# Substitutions in a minibinder against a Clostridium PTS IIA component

The target, a Clostridium PTS system IIA component of the L-Asc family: MIEKIINKDVVEVNVEVENWEGAVKAAGDILVKNNKVKETYIEAMIDTVKAIGPYIVMAPGIAMPHARPECGVIDGGISIITLKEPVNFGNKEFDPVKLIFALCAKESESHIELLKDLSVILDDDKVIEKCSNIKTKDELIEILLESYKNNK

The starting binder, 91 residues long: NKLKDLLEKYDAYMKELKRLKEEGGSDEEFEKVIEKLLELYRDFLGMSEEEFEKFKELIKKIDPRSVRGVRIFFAVYLTFKYDFLKYLENQ

Predicted complex (target, then binder):
């Protein structure tokens, strides 16, 4: 499952943004480019962060923006970015954020298998450390897939 | 407000799971905290008995010892079921 989803079409590395809104937009733009969501979904993700911001940061340095399926989802998907400079989302324990997984799903409770697979990666504390020195999409993909393979 | 109260209790339960993982808690201890989280969400979202049974089946796919997996599951589930646009309009 995860090996088919994480590929060059869903990742960008060392993205330059000024703040968490820019980070969410950058991750959301990938979903728009891949025809997974309408642009209105990006605003919905920003609204969700405004409502529960600290709780969207799921692990040290890692945020998972997402919104309701009704808010412009065309198809289920994921995008993954690293930031050139980390940004604060408002989580005192886990900020600043460098790695972002944006999610979309067509229906509630869909993608549970994706969440299960992502949890394997997010439980690996070495992932965020390894992301600090990457230069290419292939390096990010390798870090994520190796983590999954080693810890599943 | 009710959402703030939910998120504070959620955070407290996540910290308890982290403590259990660090201290070598038993499977039963992890499962009890997960059950409290399930009940917290049931009450907040006003789940029917049928909805709650489906919710319990979904969490079984997540390893209760995966603190971050549990965190992701509950946070994403809340977002899918709760209308944050209405919440923000009332602020």

The binder's fourth helix lies across a hydrophobic patch formed by target Met58, Met64, Leu115 and Leu122, with acidic target residues around its rim. The first and fifth helices meet the target near Ala51, Ile52 and Tyr55, while the third meets Ile112.

All structures and binding outcomes here are computed predictions, not measurements. Each variant is compared with the parent sequence, the best design up to that point.

## I72M

With I72M, the binder is predicted to grip the target better. Met72, in binder helix 4, keeps isoleucine's contacts with target Met58, Met64, Leu115, Ser119 and Leu122 and adds Leu118. Its longer, flexible chain probably fills the pocket more completely. Elsewhere, binder Asp11 gains a hydrogen bond to target Tyr55. This variant becomes the parent sequence.

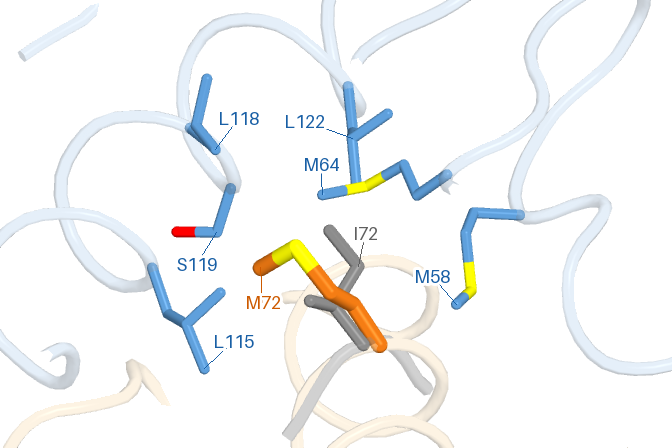
I72M, with the old side chain in gray, the new one in orange, and target residues including Met58, Leu115 and Leu118 in blue. The close-ups each come from a single predicted structure, whose polar contacts are dashed; some don't hold up in repeat predictions, and the text doesn't count them.

## Y10T+D11W+R71V

The modelled complex with Y10T+D11W+R71V is far weaker than the parent's. In binder helix 1, Thr10 still touches target Tyr55, but Trp11 trades its hydrogen bond there for packing against target Glu93 and Phe94. Binder Val71 loses arginine's contacts with target Met58 and Phe94, perhaps for lack of reach. The parent stays.

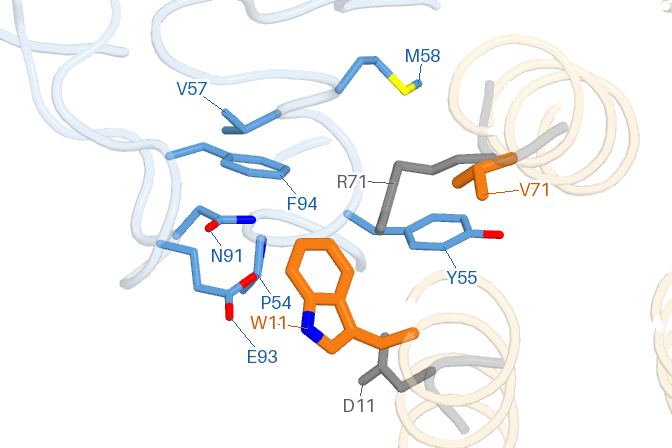
D11W and R71V near target Tyr55, Met58, Glu93 and Phe94.

## L7M+L58I+M72F

For predicted binding, L7M+L58I+M72F is strongly detrimental. Binder Met7 adds target Ile52, while binder Ile58, in helix 3, loses target Glu109. Phe72 keeps all of methionine's partners and also reaches target Leu103, so its contacts do not explain the decline. A rigid ring may fit poorly, though the other substitutions could be responsible.

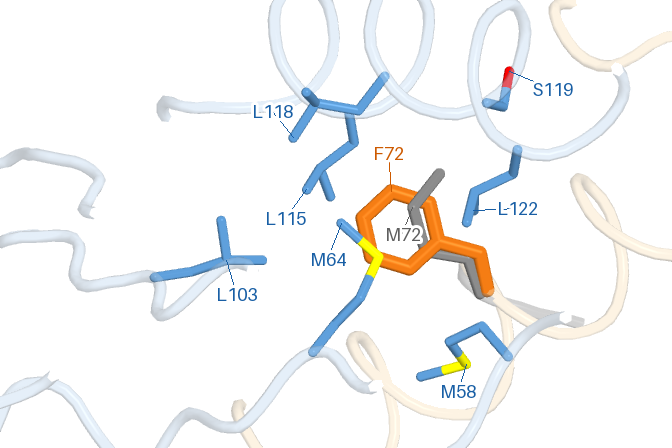
M72F among target Met58, Leu103, Leu115 and Leu122.

## L58K+S66H+R71W

L58K+S66H+R71W brings a large regression in predicted binding. Binder Lys58 loses target Glu109, and His66, in the binder's loop before helix 4, replaces a hydrogen bond to target Asp123 with packing. Binder Trp71 hydrogen-bonds to the backbone of target Tyr55 but leaves Phe94. The new contacts apparently do not compensate.

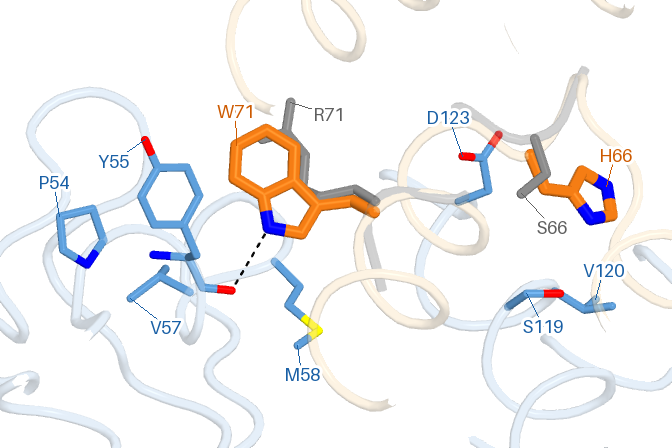
R71W and S66H with target Tyr55, Met58, Val120 and Asp123.

## I62V+R68E+F84Y

Consider I62V+R68E+F84Y: predicted affinity falls sharply. Binder Arg68, early in helix 4, forms a salt bridge with target Asp125 and a hydrogen bond to the backbone of target Leu122. Glutamate loses both and puts negative charge beside target Asp123, a likely penalty. The shorter binder Val62 loses target Lys116 and only grazes Ile112, while binder Tyr84 keeps phenylalanine's partners.

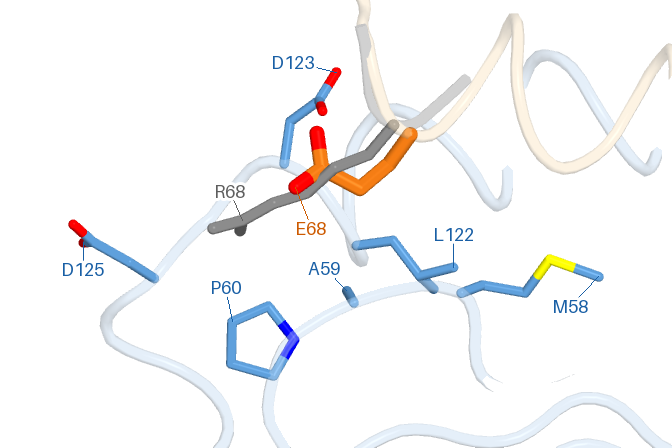
R68E beside target Leu122, Asp123 and Asp125.

## Y87W

With Y87W, the binder is expected to hold the target about as well as before. Both rings, in binder helix 5, rest against target Ala51, and the larger one finds no additional partner. The parent is kept.

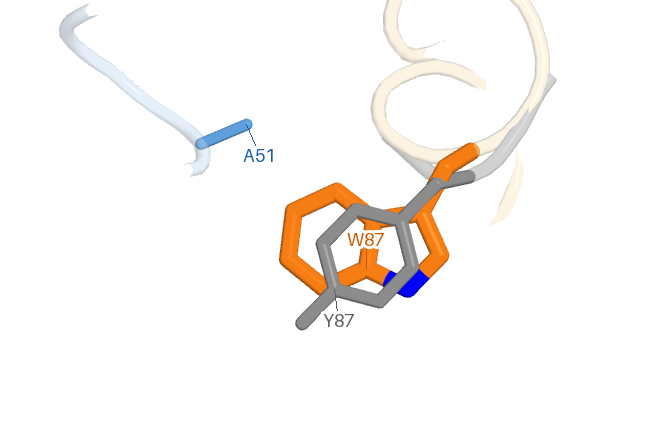
Y87W against target Ala51.

## R68A+F80I+D83S

The R68A+F80I+D83S complex is predicted to be less tight than the parent's. Binder Ala68 cannot form the salt bridge to target Asp125, and binder Ser83 loses the one to the target's own Arg68. Binder Ile80 retains only target Ser108 from phenylalanine's broad footprint. The lost charge pairs are a plausible cause, though nothing separates them from the lost ring.

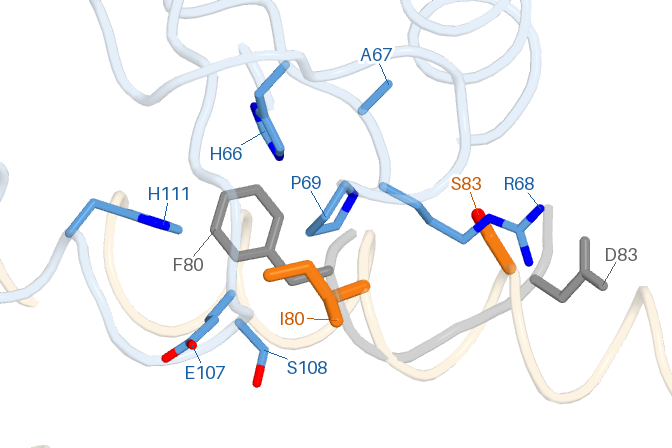
F80I and D83S near target His66, Arg68, Pro69 and Ser108.

## L58N+R68Q+M72R

For computed binding, L58N+R68Q+M72R is very harmful. Binder Asn58 loses target Ile112, and binder Gln68 leaves target Leu122 and Asp125 for Phe94. Binder Arg72 pairs with target Asp123 but loses Met64, Leu118 and Ser119. Its charge probably suits this hydrophobic pocket poorly, even with a salt bridge available at the edge.

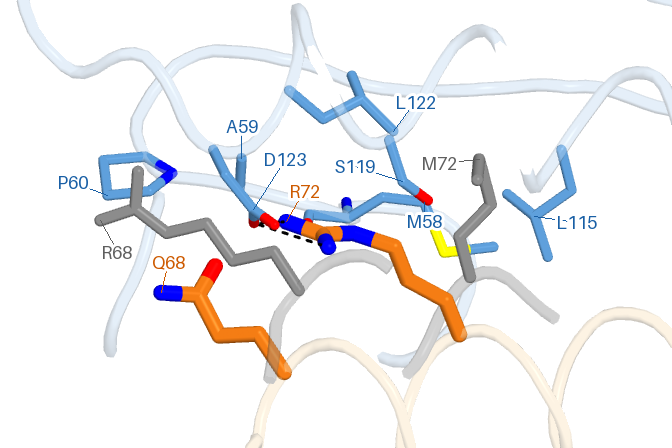
M72R and R68Q near target Met58, Leu115, Leu122 and Asp123.

## F80W

F80W makes no real change to predicted binding. Late in binder helix 4, tryptophan keeps target Pro69, Ala105 and Ser108 and gains Leu115, but gives up His66, Ala67 and His111. The site seems to accommodate a larger ring without rewarding it, and the parent stays.

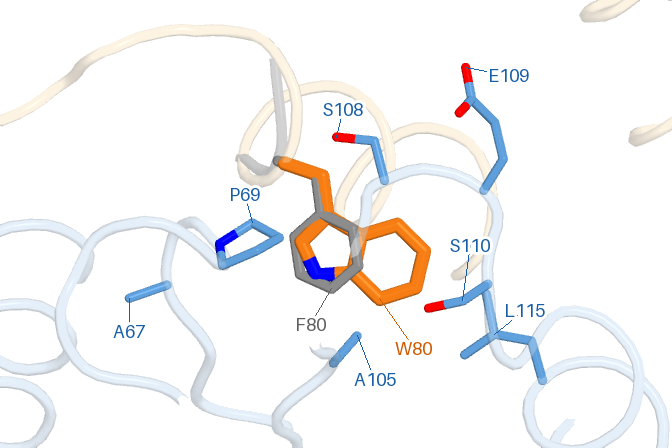
F80W among target Pro69, Ala105, Ser108 and Leu115.

## D11A+K61F+Y87I

With D11A+K61F+Y87I, expected affinity is lowered. Binder Ala11 cannot hydrogen-bond to target Tyr55, and binder Ile87 loses target Ala51. In binder helix 3, Phe61 still lies against target Ile112 but lacks lysine's salt bridge to Glu113. Lysine can serve both neighbours, using its carbon chain for one and its charged tip for the other.

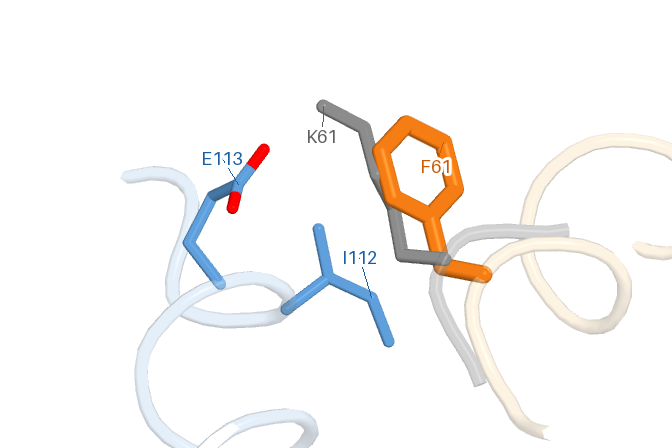
K61F beside target Ile112 and Glu113.

## K81Q+D83S+L85N

With K81Q+D83S+L85N, the modelled grip on the target is worse. Binder Gln81 loses the salt bridge to target Glu109, and binder Ser83 loses the one to target Arg68. Binder Leu85 had only brushed target Asp47, so the two neutralized charges seem likelier causes than Asn85.

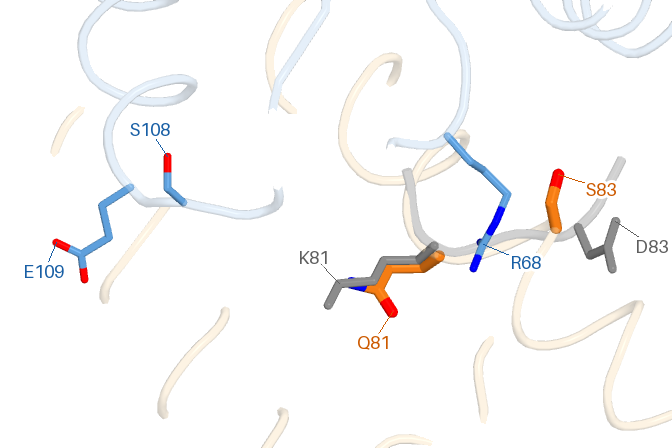
K81Q and D83S with target Arg68, Ser108 and Glu109.

## L7V+A75L+T79E

The L7V+A75L+T79E complex is predicted to be much weaker than the parent's. Binder Val7 nearly loses target Tyr55, while binder Leu75 adds it to an existing contact with target Met58. Binder Glu79 keeps threonine's hydrogen bond to target His66 but loses Thr48 and Ala67. A long, charged side chain may be awkward in this spot on helix 4.

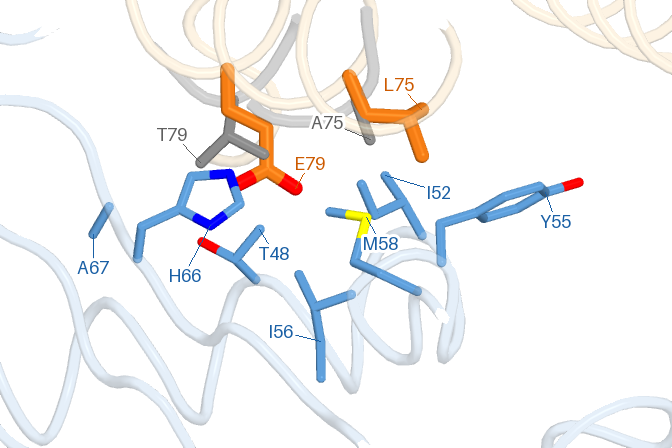
T79E and A75L near target Thr48, Tyr55, Met58 and His66.

## E8G+A75I+F80Q

For predicted binding, E8G+A75I+F80Q is beneficial. Binder position 8 has no lasting target contact before or after, and Gln80 retains only target Ser108. Binder Ile75 spans target Tyr55 and Met58, whereas alanine reached only Met58, so better hydrophobic filling is a possible explanation. However, Leu75 touched the same pair in a variant that fared far worse, and no substitution here is tested alone. All three enter the parent sequence.

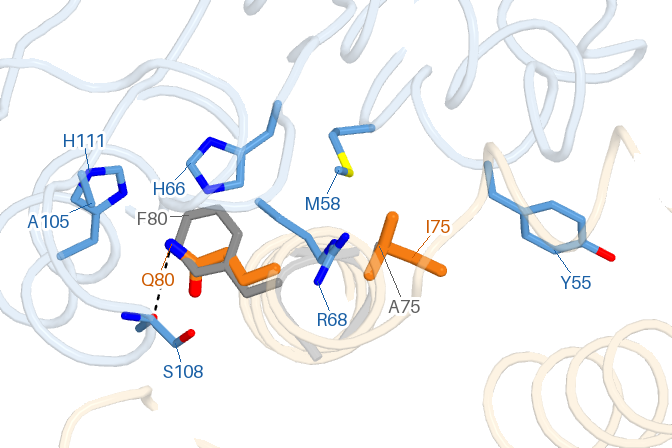
F80Q and A75I near target Tyr55, Met58, His66 and Ser108.

## T79V

T79V leaves computed binding about level with the new parent. Binder Val79 keeps threonine's contacts with target Thr48 and His66 and adds Ala67. The two side chains are similar in shape, suggesting that compactness matters more here than the hydroxyl. Thr79 is retained.

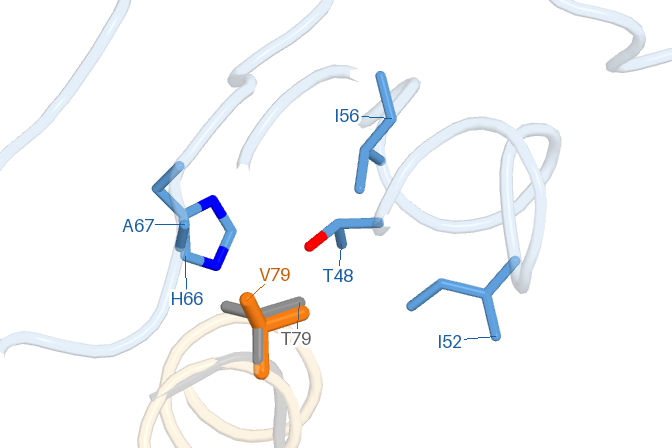
T79V beside target Thr48, His66 and Ala67.

## L58D+K61E+R68K

Consider L58D+K61E+R68K, which lowers predicted affinity. Binder Lys68 preserves arginine's bonds to target Asp125 and the Leu122 backbone, though it loses Pro60. Binder Asp58 keeps little contact with target Ile112, and binder Glu61 switches its salt bridge from target Glu113 to Lys116. Lost packing and added negative charge near target Glu109 and Glu113 may contribute. The parent stays.

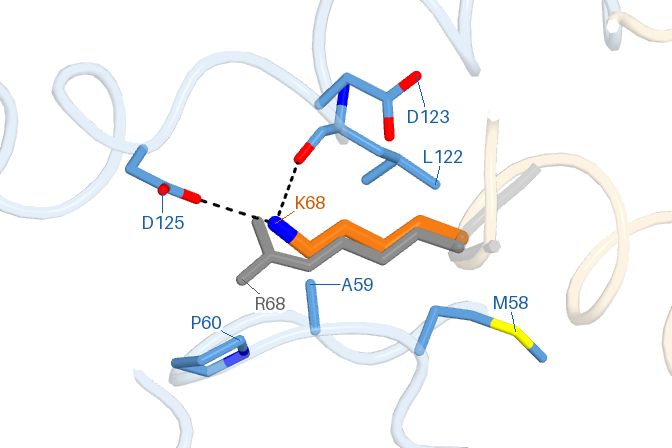
R68K near target Pro60, Leu122 and Asp125.

## The final design

The best design carries E8G+I72M+A75I+F80Q. It is predicted to bind far better than the starting binder, with a confidently modelled interface.

Its sequence: NKLKDLLGKYDAYMKELKRLKEEGGSDEEFEKVIEKLLELYRDFLGMSEEEFEKFKELIKKIDPRSVRGVRMFFIVYLTQKYDFLKYLENQ

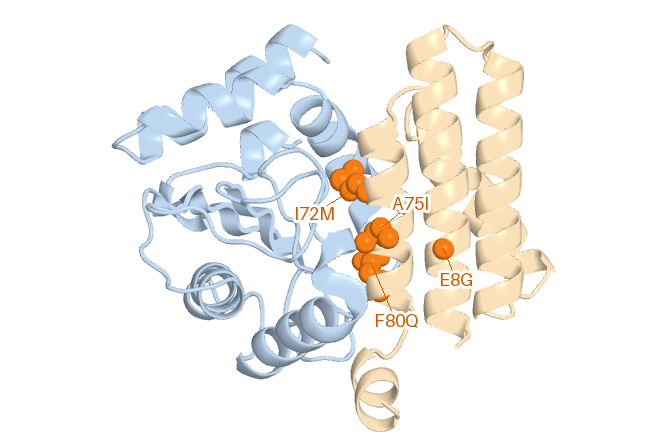
The whole final complex, with the target in pale blue, the binder in pale orange, and side chains that differ from the start as orange spheres.

## What this target wants

The predictions favor a hydrophobic centre on binder helix 4. Methionine at binder position 72, among target Met58, Met64, Leu115 and Leu122, is the only gain shown by a lone substitution. Isoleucine at 75, against target Tyr55 and Met58, is favored as part of a combination. Position 79 accepts compact threonine or valine. Position 80 does not appear to need a ring, and larger rings at 80 or 87 add nothing.

Around that centre, the predictions favor keeping charge pairs: binder Arg68 with target Asp125, binder Lys61 with target Glu113, binder Lys81 with target Glu109, and binder Asp83 with target Arg68. They also favor binder Leu58 and Ile62 against target Ile112, binder Leu7 and Asp11 against target Tyr55, and binder Arg71 against target Met58 and Phe94.

The changes to avoid, according to the predictions, are phenylalanine or arginine at binder position 72, acidic residues at 68 or 79, polar residues at 58, and removal of the rim's charges. These warnings all come from combined substitutions, so each individual cause remains an inference.